Interviewer: The target is a DUF2442 domain-containing protein from Gammaproteobacteria, and the binder is an antibody Fv with heavy (HC) and light (LC) chains, each numbered sequentially.

Target: MKLKCFEHLEGYRFMLTFENGEIKQADLQELIGAYVAPDALSTARINPEWECLEFNDGMVDIEPKTLYRYATAAESRQAA

Starting design: VH: EVQLVESGGGLVQPGGSLRLSCAASGFTFSDYGMVWVRQAPGKGLEWVAFIFHSSFLIYYADTMKGRFTISRDNSKNTLYLQMNSLRAEDTAVYYCTRDIAPSRHFDVWGQGTLVTVSS VL: DIQMTQSPSSLSASVGDRVTITCSASSSVRYIYWYQQKPGKSPKPWIYRTSNLQSGVPSRFSGSGSGTDFTLTISSLQPEDFATYYCQHGDFDSATFGQGTKVEIK

Modelled complex:
């Protein structure tokens, strides 16, 4: 499940659009907070080869399948 | 010094239960995901279970499905593994390890605790 | 889940030899990780993200590869390199280790 595009919201919150057309809002702090400082969140981009979300010129990256599962789980928690 | 110390292993009958503990020190335990990995005598490493730092997400290997429960108490800097319905194939050294998410990089390992499941 | 297959299962080599261990994934992966384990000890992180040496790992070690095929190389084997080496891949919902490669000194 590859990431198609994203929008950085506020803090560690992102709007994520996946190749299957699903759109998920997720707070990524649990996933990346130990590795990406708030002022480095602006380095977010999609790697052109792996189509994964990465930060700091690829020093921190998230496999698309991992990101999708995390965002899906986070969406379920927010709905509660 | 960053340390993980497992305890609670021992000899148990098939069908029995054990609770393993892993005491963490030298780092902010609540900032990290934690993992159990096991190694049967003379065999390779096998991932058992993962818990995120907030207990929000928990995952198990398919072979432990429904029998093992991973948990953590961040106020006590302790990781747990509740093992029920134990089988002979669960005999192993159980390691706790610190996971550097999101890459699944296990950077700190405890010394392990031996679980023996035998009649 | 992605399966990791190591080759060889064991090897014997002399001090000073160049040693190469391979790790094959059942499908393409971006990064793999290597661990060293000595008898009676817990595993140690050794190489992360395919090619980066963990702090304290001697420069005679290197990791390389992409796609499904990865290697760990020891350029000049030393007596302290006598251990079992494991490759690993994982997402946070699953992880898989190779079966291990035991390196013995002749």
């Amino acid at each position: 499940m590859k990431l198609k595009c994203f929008e950085h919201l506020e803090g560690y919150r992102f709007m994520l659009t996946f190749e299957n057309g699903e759109i998920k809002q997720a707070d990524l702090q649990e996933l990346i907070g130990a590795y990406v400082a708030p002022d480095a969140l602006s380095t977010a981009r999609i790697n052109p080869e792996w189509e994964c979300l990465e930060f700091n010129d690829g020093m921190v990256d998230i496999e698309p399948k991992t990101l999708y599962r995390y965002a899906t789980a986070a969406e379920s928690r927010q709905a509660a | 010094e960053v340390q993980l110390v497992e305890s609670g292993g021992g000899l148990v009958q098939p069908g029995g239960s054990l609770r393993l503990s892993c005491a963490a020190s030298g780092f902010t335990f609540s900032d990290y995901g934690m993992v159990w990995v096991r190694q049967a005598p003379g065999k390779g490493l096998e991932w058992v279970a993962f818990i995120f730092h907030s207990s929000f997400l928990i995952y198990y290997a398919d072979t432990m499905k429904g029998r093992f429960t991973i948990s953590r108490d961040n106020s006590k800097n302790t990781l747990y593994l509740q093992m029920n319905s134990l089988r002979a194939e669960d005999t192993a050294v159980y390691y706790c390890t610190r996971d550097i998410a999101p890459s699944r990089h296990f950077d700190v390992w405890g010394q392990g605790t031996l679980v023996t499941v035998s009649s | 889940d992605i399966q990791m297959t190591q080759s060889p299962s064991s090897l014997s080599a002399s001090v000073g030899d160049r040693v190469t261990i391979t790790c094959s994934a059942s499908s393409s992966v971006r990064y793999i990780y290597w661990y060293q384990q000595k008898p009676g000890k817990s595993p140690k992180p050794w190489i992360y993200r395919t090619s980066n040496l963990q702090s304290g790992v001697p420069s005679r070690f290197s990791g390389s590869g992409s796609g499904t095929d990865f290697t760990l190389t020891i350029s000049s084997l030393q007596p302290e390199d006598f251990a079992t080496y494991y490759c690993q891949h994982g997402d946070f919902d699953s992880a898989t280790f190779g079966q291990g490669t035991k390196v013995e000194i002749k």

How does it sit?

Designer: Every structure and outcome here is computed, not measured. Residues without HC or LC are the target's. HC CDR-H2 lies against helical Glu30, Leu31, Tyr70 and Ala73, while CDR-H3 reaches loop residue Tyr35. LC CDR-L1 and CDR-L2 pair arginines with Asp61, and CDR-L3 meets Thr66, Arg69 and Tyr70.

Interviewer: Does the LC Asp91Tyr variant, in CDR-L3, retain less affinity than the start?

Designer: No, it is predicted to hold more and becomes the running best. The aspartate hydrogen-bonds to Thr66 but sits near the likewise negative Glu63. Tyrosine packs against Lys65 and Arg69 instead, probably relieving that repulsion.

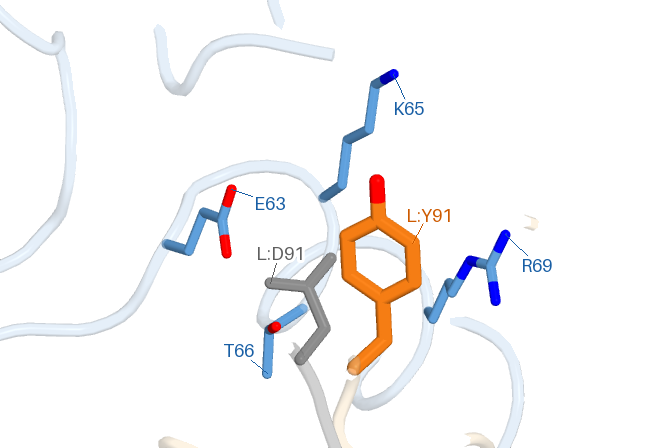
LC Asp91Tyr near Glu63, Lys65, Thr66 and Arg69, with the old side chain gray, the new one orange and target residues blue. Here and below, any dashes link polar atoms that lie close in one sampled model; some don't hold up in repeat predictions, and the text doesn't count them.

Interviewer: Give me a call on HC Phe56Trp + HC Ile100Leu + LC Phe92Leu.

Designer: Keep all three; predicted binding improves. In CDR-H2, HC Trp56 extends the phenylalanine's Arg77 contact across Tyr70, Ala73 and Ala74, and hydrogen-bonds to Glu30. HC Leu100 packs on Tyr35, which isoleucine only grazes. LC Leu92 leaves Ala73 but gains a backbone hydrogen bond to Thr66. This variant alone cannot divide the credit.

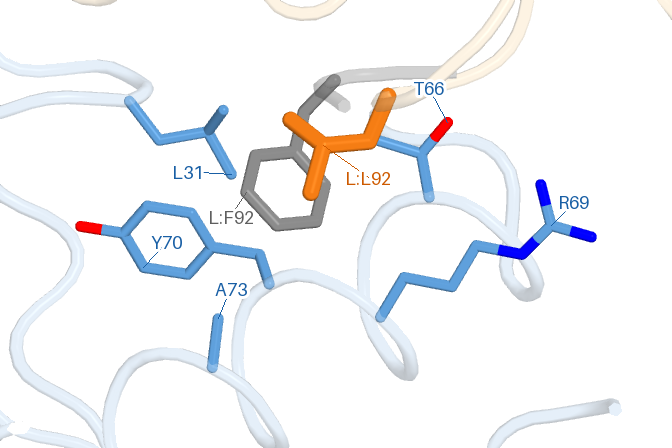
LC Phe92Leu beside Leu31, Thr66, Arg69, Tyr70 and Ala73.

Interviewer: Is binding diminished with LC Asp93Glu?

Designer: Yes, in the prediction. Glutamate still touches Arg69 but loses the aspartate's salt bridge. The charge is unchanged, so the extra length probably misplaces it.

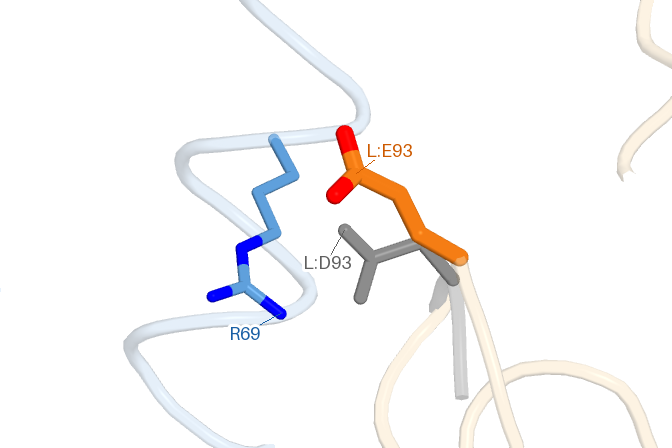
LC Asp93Glu beside Arg69.

Interviewer: Does HC Trp56Phe retain less affinity than the running best?

Designer: Yes, far less is predicted. Phenylalanine touches Glu30 and Arg77 but loses Tyr70, Ala73, Ala74 and the hydrogen bond. Tryptophan's broader ring and its NH donor both seem useful.

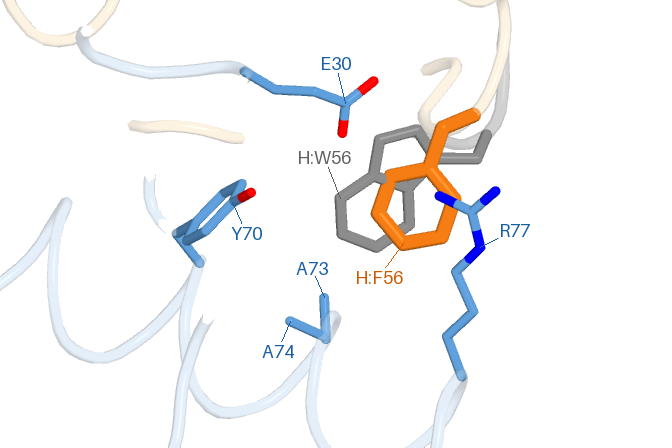
HC Trp56Phe among Glu30, Tyr70, Ala73, Ala74 and Arg77.

Interviewer: Keep or cut HC Tyr32Thr + LC Asp93Lys?

Designer: Cut; predicted binding worsens sharply, with no reliable placement on the target. HC Tyr32, in CDR-H1, only brushes Tyr35 beforehand. Lysine would put a positive charge where LC Asp93 pairs with Arg69, a plausible but unisolated cause.

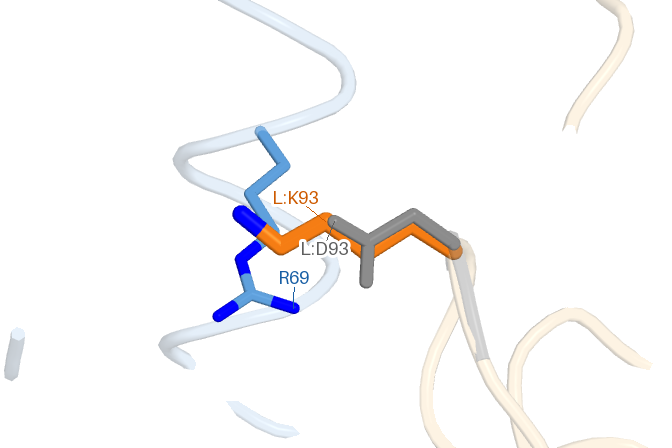
LC Asp93Lys near Arg69, laid onto the earlier design's pose.

Interviewer: Does HC Phe52Leu, in CDR-H2, diminish binding?

Designer: No, predicted binding is enhanced, and this becomes the running best. Leucine keeps the Glu30 contact while giving up Leu31 and Tyr70, so the contacts don't explain the gain.

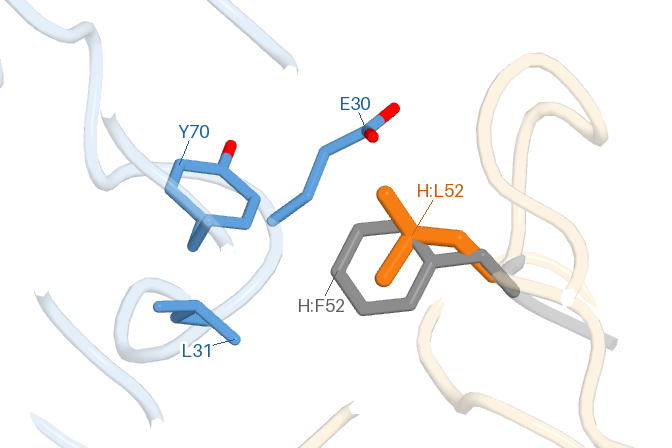
HC Phe52Leu with Glu30, Leu31 and Tyr70.

Interviewer: Is affinity lower with HC Trp56Gln + LC His89Tyr + LC Tyr91Trp?

Designer: Yes, far lower by prediction, and the pose is uncertain. Glutamine removes the broad HC Trp56 ring. In CDR-L3, larger rings replace LC His89, which skims Glu63, and LC Tyr91, which packs on Glu63 and Lys65. Lost packing or crowding could be responsible.

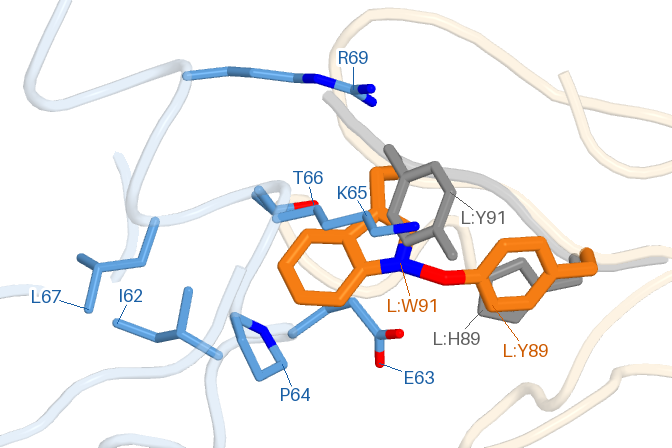
LC Tyr91Trp + LC His89Tyr near Glu63, Lys65 and Arg69, laid onto the earlier design's pose.

Interviewer: Your call on HC His53Arg + HC Trp56Glu + HC Pro102Phe?

Designer: Cut; modelled binding falls steeply. HC Arg53 stays on Glu30 and adds a hydrogen bond to Gln29's backbone. HC Phe102 trades Leu31 for Val60 and Asp61. HC Glu56 forms a salt bridge with Arg77, but loses the tryptophan's packing and brings negative charge near Glu30, which may outweigh the new contacts.

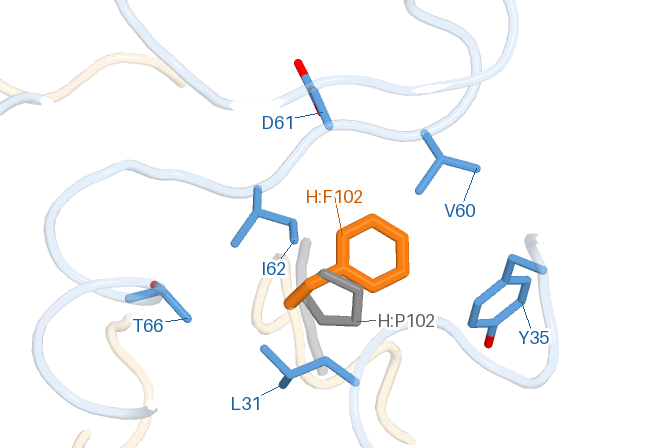
HC Pro102Phe among Leu31, Tyr35, Val60, Asp61 and Ile62.

Interviewer: Is binding diminished with HC Leu57Gln + LC Arg30Leu?

Designer: Yes, greatly in the model, which finds no dependable pose. Polar glutamine replaces the leucine resting on Ala73. In CDR-L1, LC Arg30 packs on Trp50 and forms salt bridges with Glu54 and Asp61, and leucine cannot supply that charge. Either loss could matter.

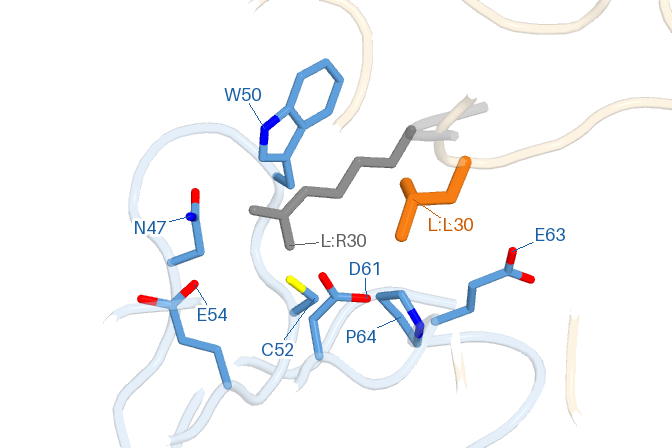
LC Arg30Leu near Trp50, Glu54 and Asp61.

Interviewer: Does HC Trp56Glu + LC Arg30His + LC Asp93Gln retain less affinity?

Designer: Yes, much less is expected, and its placement is unresolved. It gives up the tryptophan and the charged partners of Glu54, Asp61 and Arg69 together. Glutamine is neutral and histidine mostly so, making them unlikely substitutes in salt bridges.

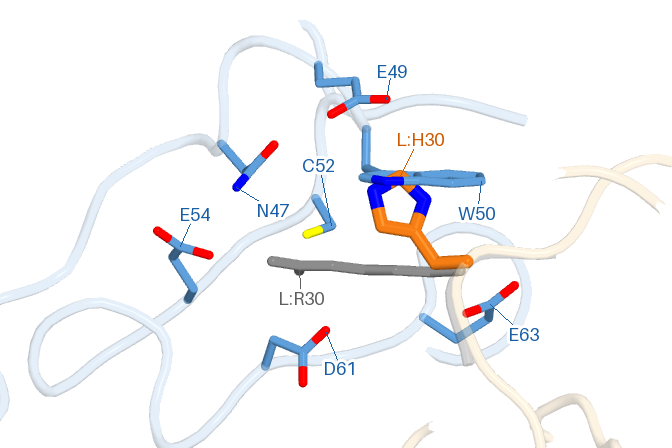
LC Arg30His near Trp50, Glu54 and Asp61, laid onto the earlier design's pose.

Interviewer: Keep or cut HC Gly33Ala + HC His53Gln?

Designer: Keep both; predicted binding improves. Like histidine, HC Gln53 packs and hydrogen-bonds at Glu30, but its bonds now involve both residues' backbones. HC Ser54 adds a backbone bond there, and LC Arg30 one to Glu63. HC position 33, in CDR-H1, makes no steady contact either way, so any contribution is probably indirect.

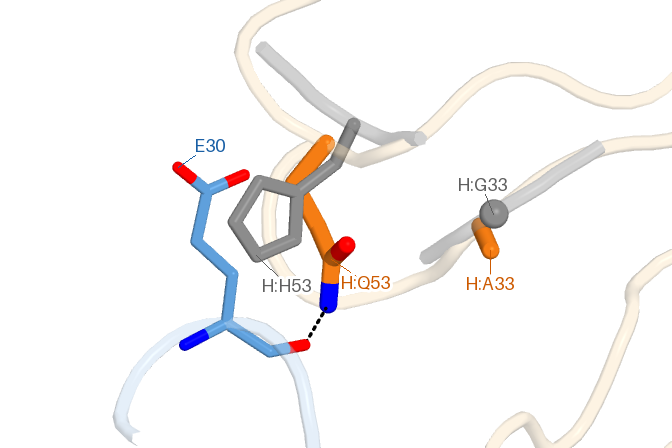
HC His53Gln + HC Gly33Ala, with Glu30.

Interviewer: Does HC Asp31Ser diminish binding?

Designer: No, predicted binding is about the same, so the running best stands. Both side chains merely graze Ala34, suggesting that this CDR-H1 position contributes little.

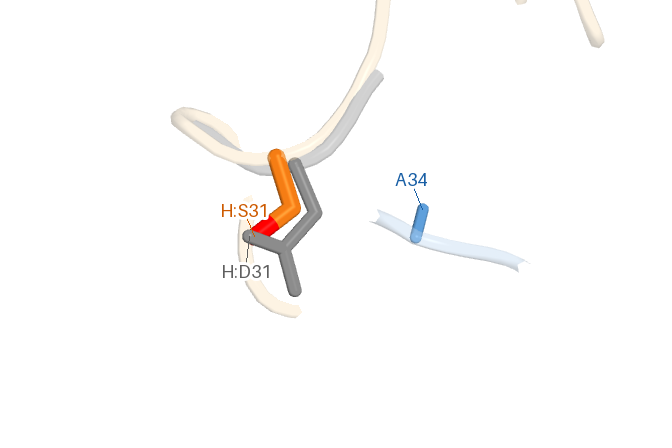
HC Asp31Ser beside Ala34.

Interviewer: Is affinity lower with HC Ser54Ala + LC Arg30Tyr?

Designer: Yes, the predicted drop is large. Alanine keeps the backbone bond to Glu30 but loses the hydroxyl's. LC Tyr30 packs on Trp50, Cys52, Glu63 and Pro64, yet forfeits the salt bridges and the backbone bond to Glu63. Added packing apparently cannot cover the combined polar losses.

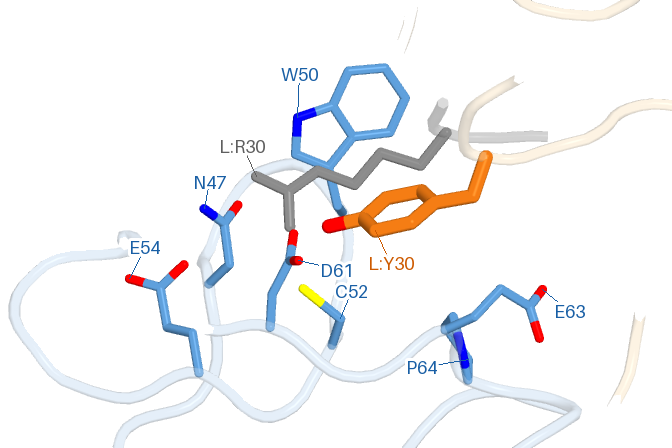
LC Arg30Tyr among Trp50, Cys52, Glu54, Asp61, Glu63 and Pro64.

Interviewer: Your call on HC Leu57Pro?

Designer: Cut; predicted binding worsens. Leucine packs on Tyr70 and Ala73, whereas proline hardly reaches Ala73. Neighboring HC Trp56 also loses its Glu30 bond and Tyr70 contact, perhaps because proline constrains the loop's backbone.

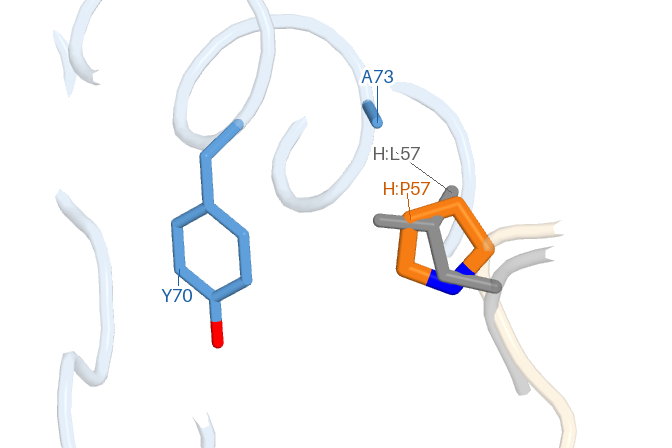
HC Leu57Pro beside Tyr70 and Ala73.

Interviewer: On the current running best, does HC Trp56Phe diminish binding?

Designer: Yes, predicted binding falls, though less severely than before. Phenylalanine now keeps the packing from Tyr70 to Arg77 but cannot hydrogen-bond to Glu30. That points to the ring NH, although some LC contacts slip too.

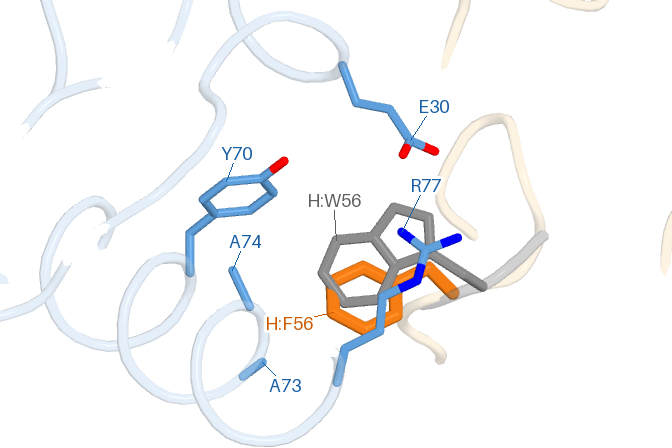
HC Trp56Phe against Glu30, Tyr70, Ala73, Ala74 and Arg77.

Interviewer: Does HC Ala101Leu + LC Thr50Ser + LC Asn52Ser retain less affinity?

Designer: No, it is predicted to hold more, and all three carry forward. In CDR-H3, HC position 101 exchanges a backbone hydrogen bond to Tyr35 for packing on Leu31, while HC Pro102 gains Val60. Neither CDR-L2 position touches the target steadily, before or after. Hydrophobic packing is a plausible explanation, though no change is isolated.

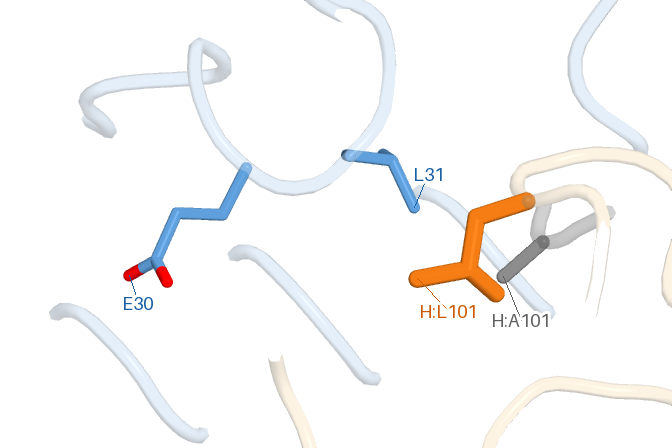
HC Ala101Leu near Glu30 and Leu31.

Interviewer: Keep or cut HC Leu57Trp + LC His89Arg?

Designer: Cut; predicted binding worsens greatly. HC Trp57 extends the leucine's Tyr70 contact to Arg69 and Ala73, and LC Arg89 turns a hydrogen bond with Glu63 into a salt bridge. However, HC Leu52 loses Tyr70 and LC Arg30 loses Glu63. The bulkier residues may displace their neighbors, but the contacts don't clearly explain so large a fall.

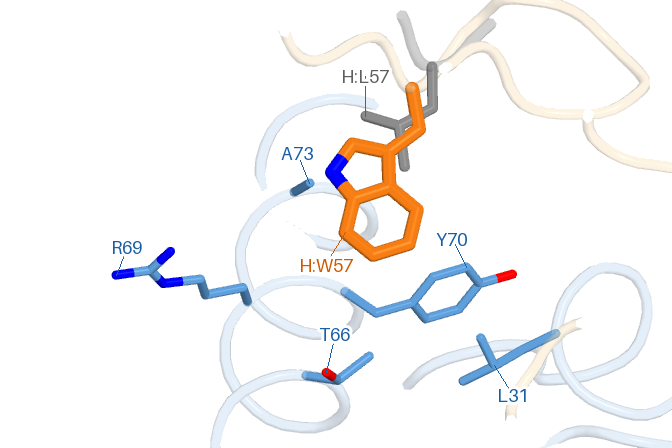
HC Leu57Trp among Leu31, Thr66, Arg69, Tyr70 and Ala73.

Interviewer: Which design is best overall?

Designer: The one completed by HC Ala101Leu + LC Thr50Ser + LC Asn52Ser. It is predicted to bind far better than the start, with a confidently modelled interface.

Final design: VH: EVQLVESGGGLVQPGGSLRLSCAASGFTFSDYAMVWVRQAPGKGLEWVAFILQSSWLIYYADTMKGRFTISRDNSKNTLYLQMNSLRAEDTAVYYCTRDLLPSRHFDVWGQGTLVTVSS VL: DIQMTQSPSSLSASVGDRVTITCSASSSVRYIYWYQQKPGKSPKPWIYRSSSLQSGVPSRFSGSGSGTDFTLTISSLQPEDFATYYCQHGYLDSATFGQGTKVEIK

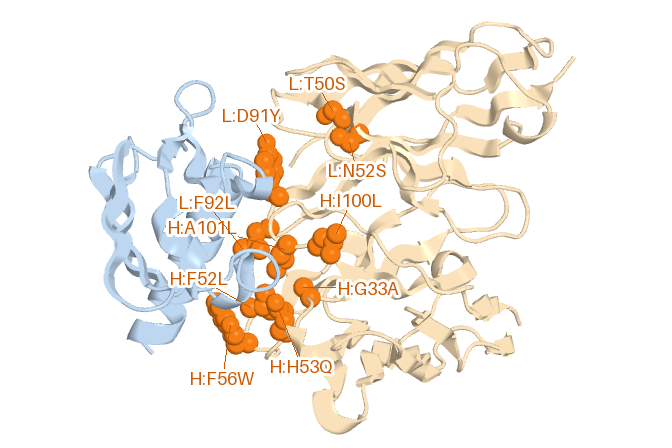
The whole final complex, with the target pale blue, the binder pale orange and side chains that differ from the start as orange spheres.

Interviewer: What does this target want from a binder?

Designer: The predictions favor tryptophan at HC 56, covering the helix from Tyr70 to Arg77 while hydrogen-bonding to Glu30. Around it they favor leucines at HC 52 and 57. The best design also has polar HC Gln53 and Ser54 on Glu30, and nonpolar HC Leu100, Leu101 and Pro102 over Tyr35, Leu31, Val60 and Ile62, though these are not tested singly.

On the LC, they favor tyrosine at 91 against Lys65 and Arg69, and the short aspartate at 93 paired with Arg69. LC Leu92 covers Thr66 and Tyr70, while LC Arg30 and Arg49 meet Asp61. Every variant replacing LC Arg30 fares much worse, although each carries other changes.

The predictions argue against negative charge beside Glu63, replacing HC Trp56, proline at HC 57, and added bulk or contacts that come at the cost of established salt bridges and hydrogen bonds.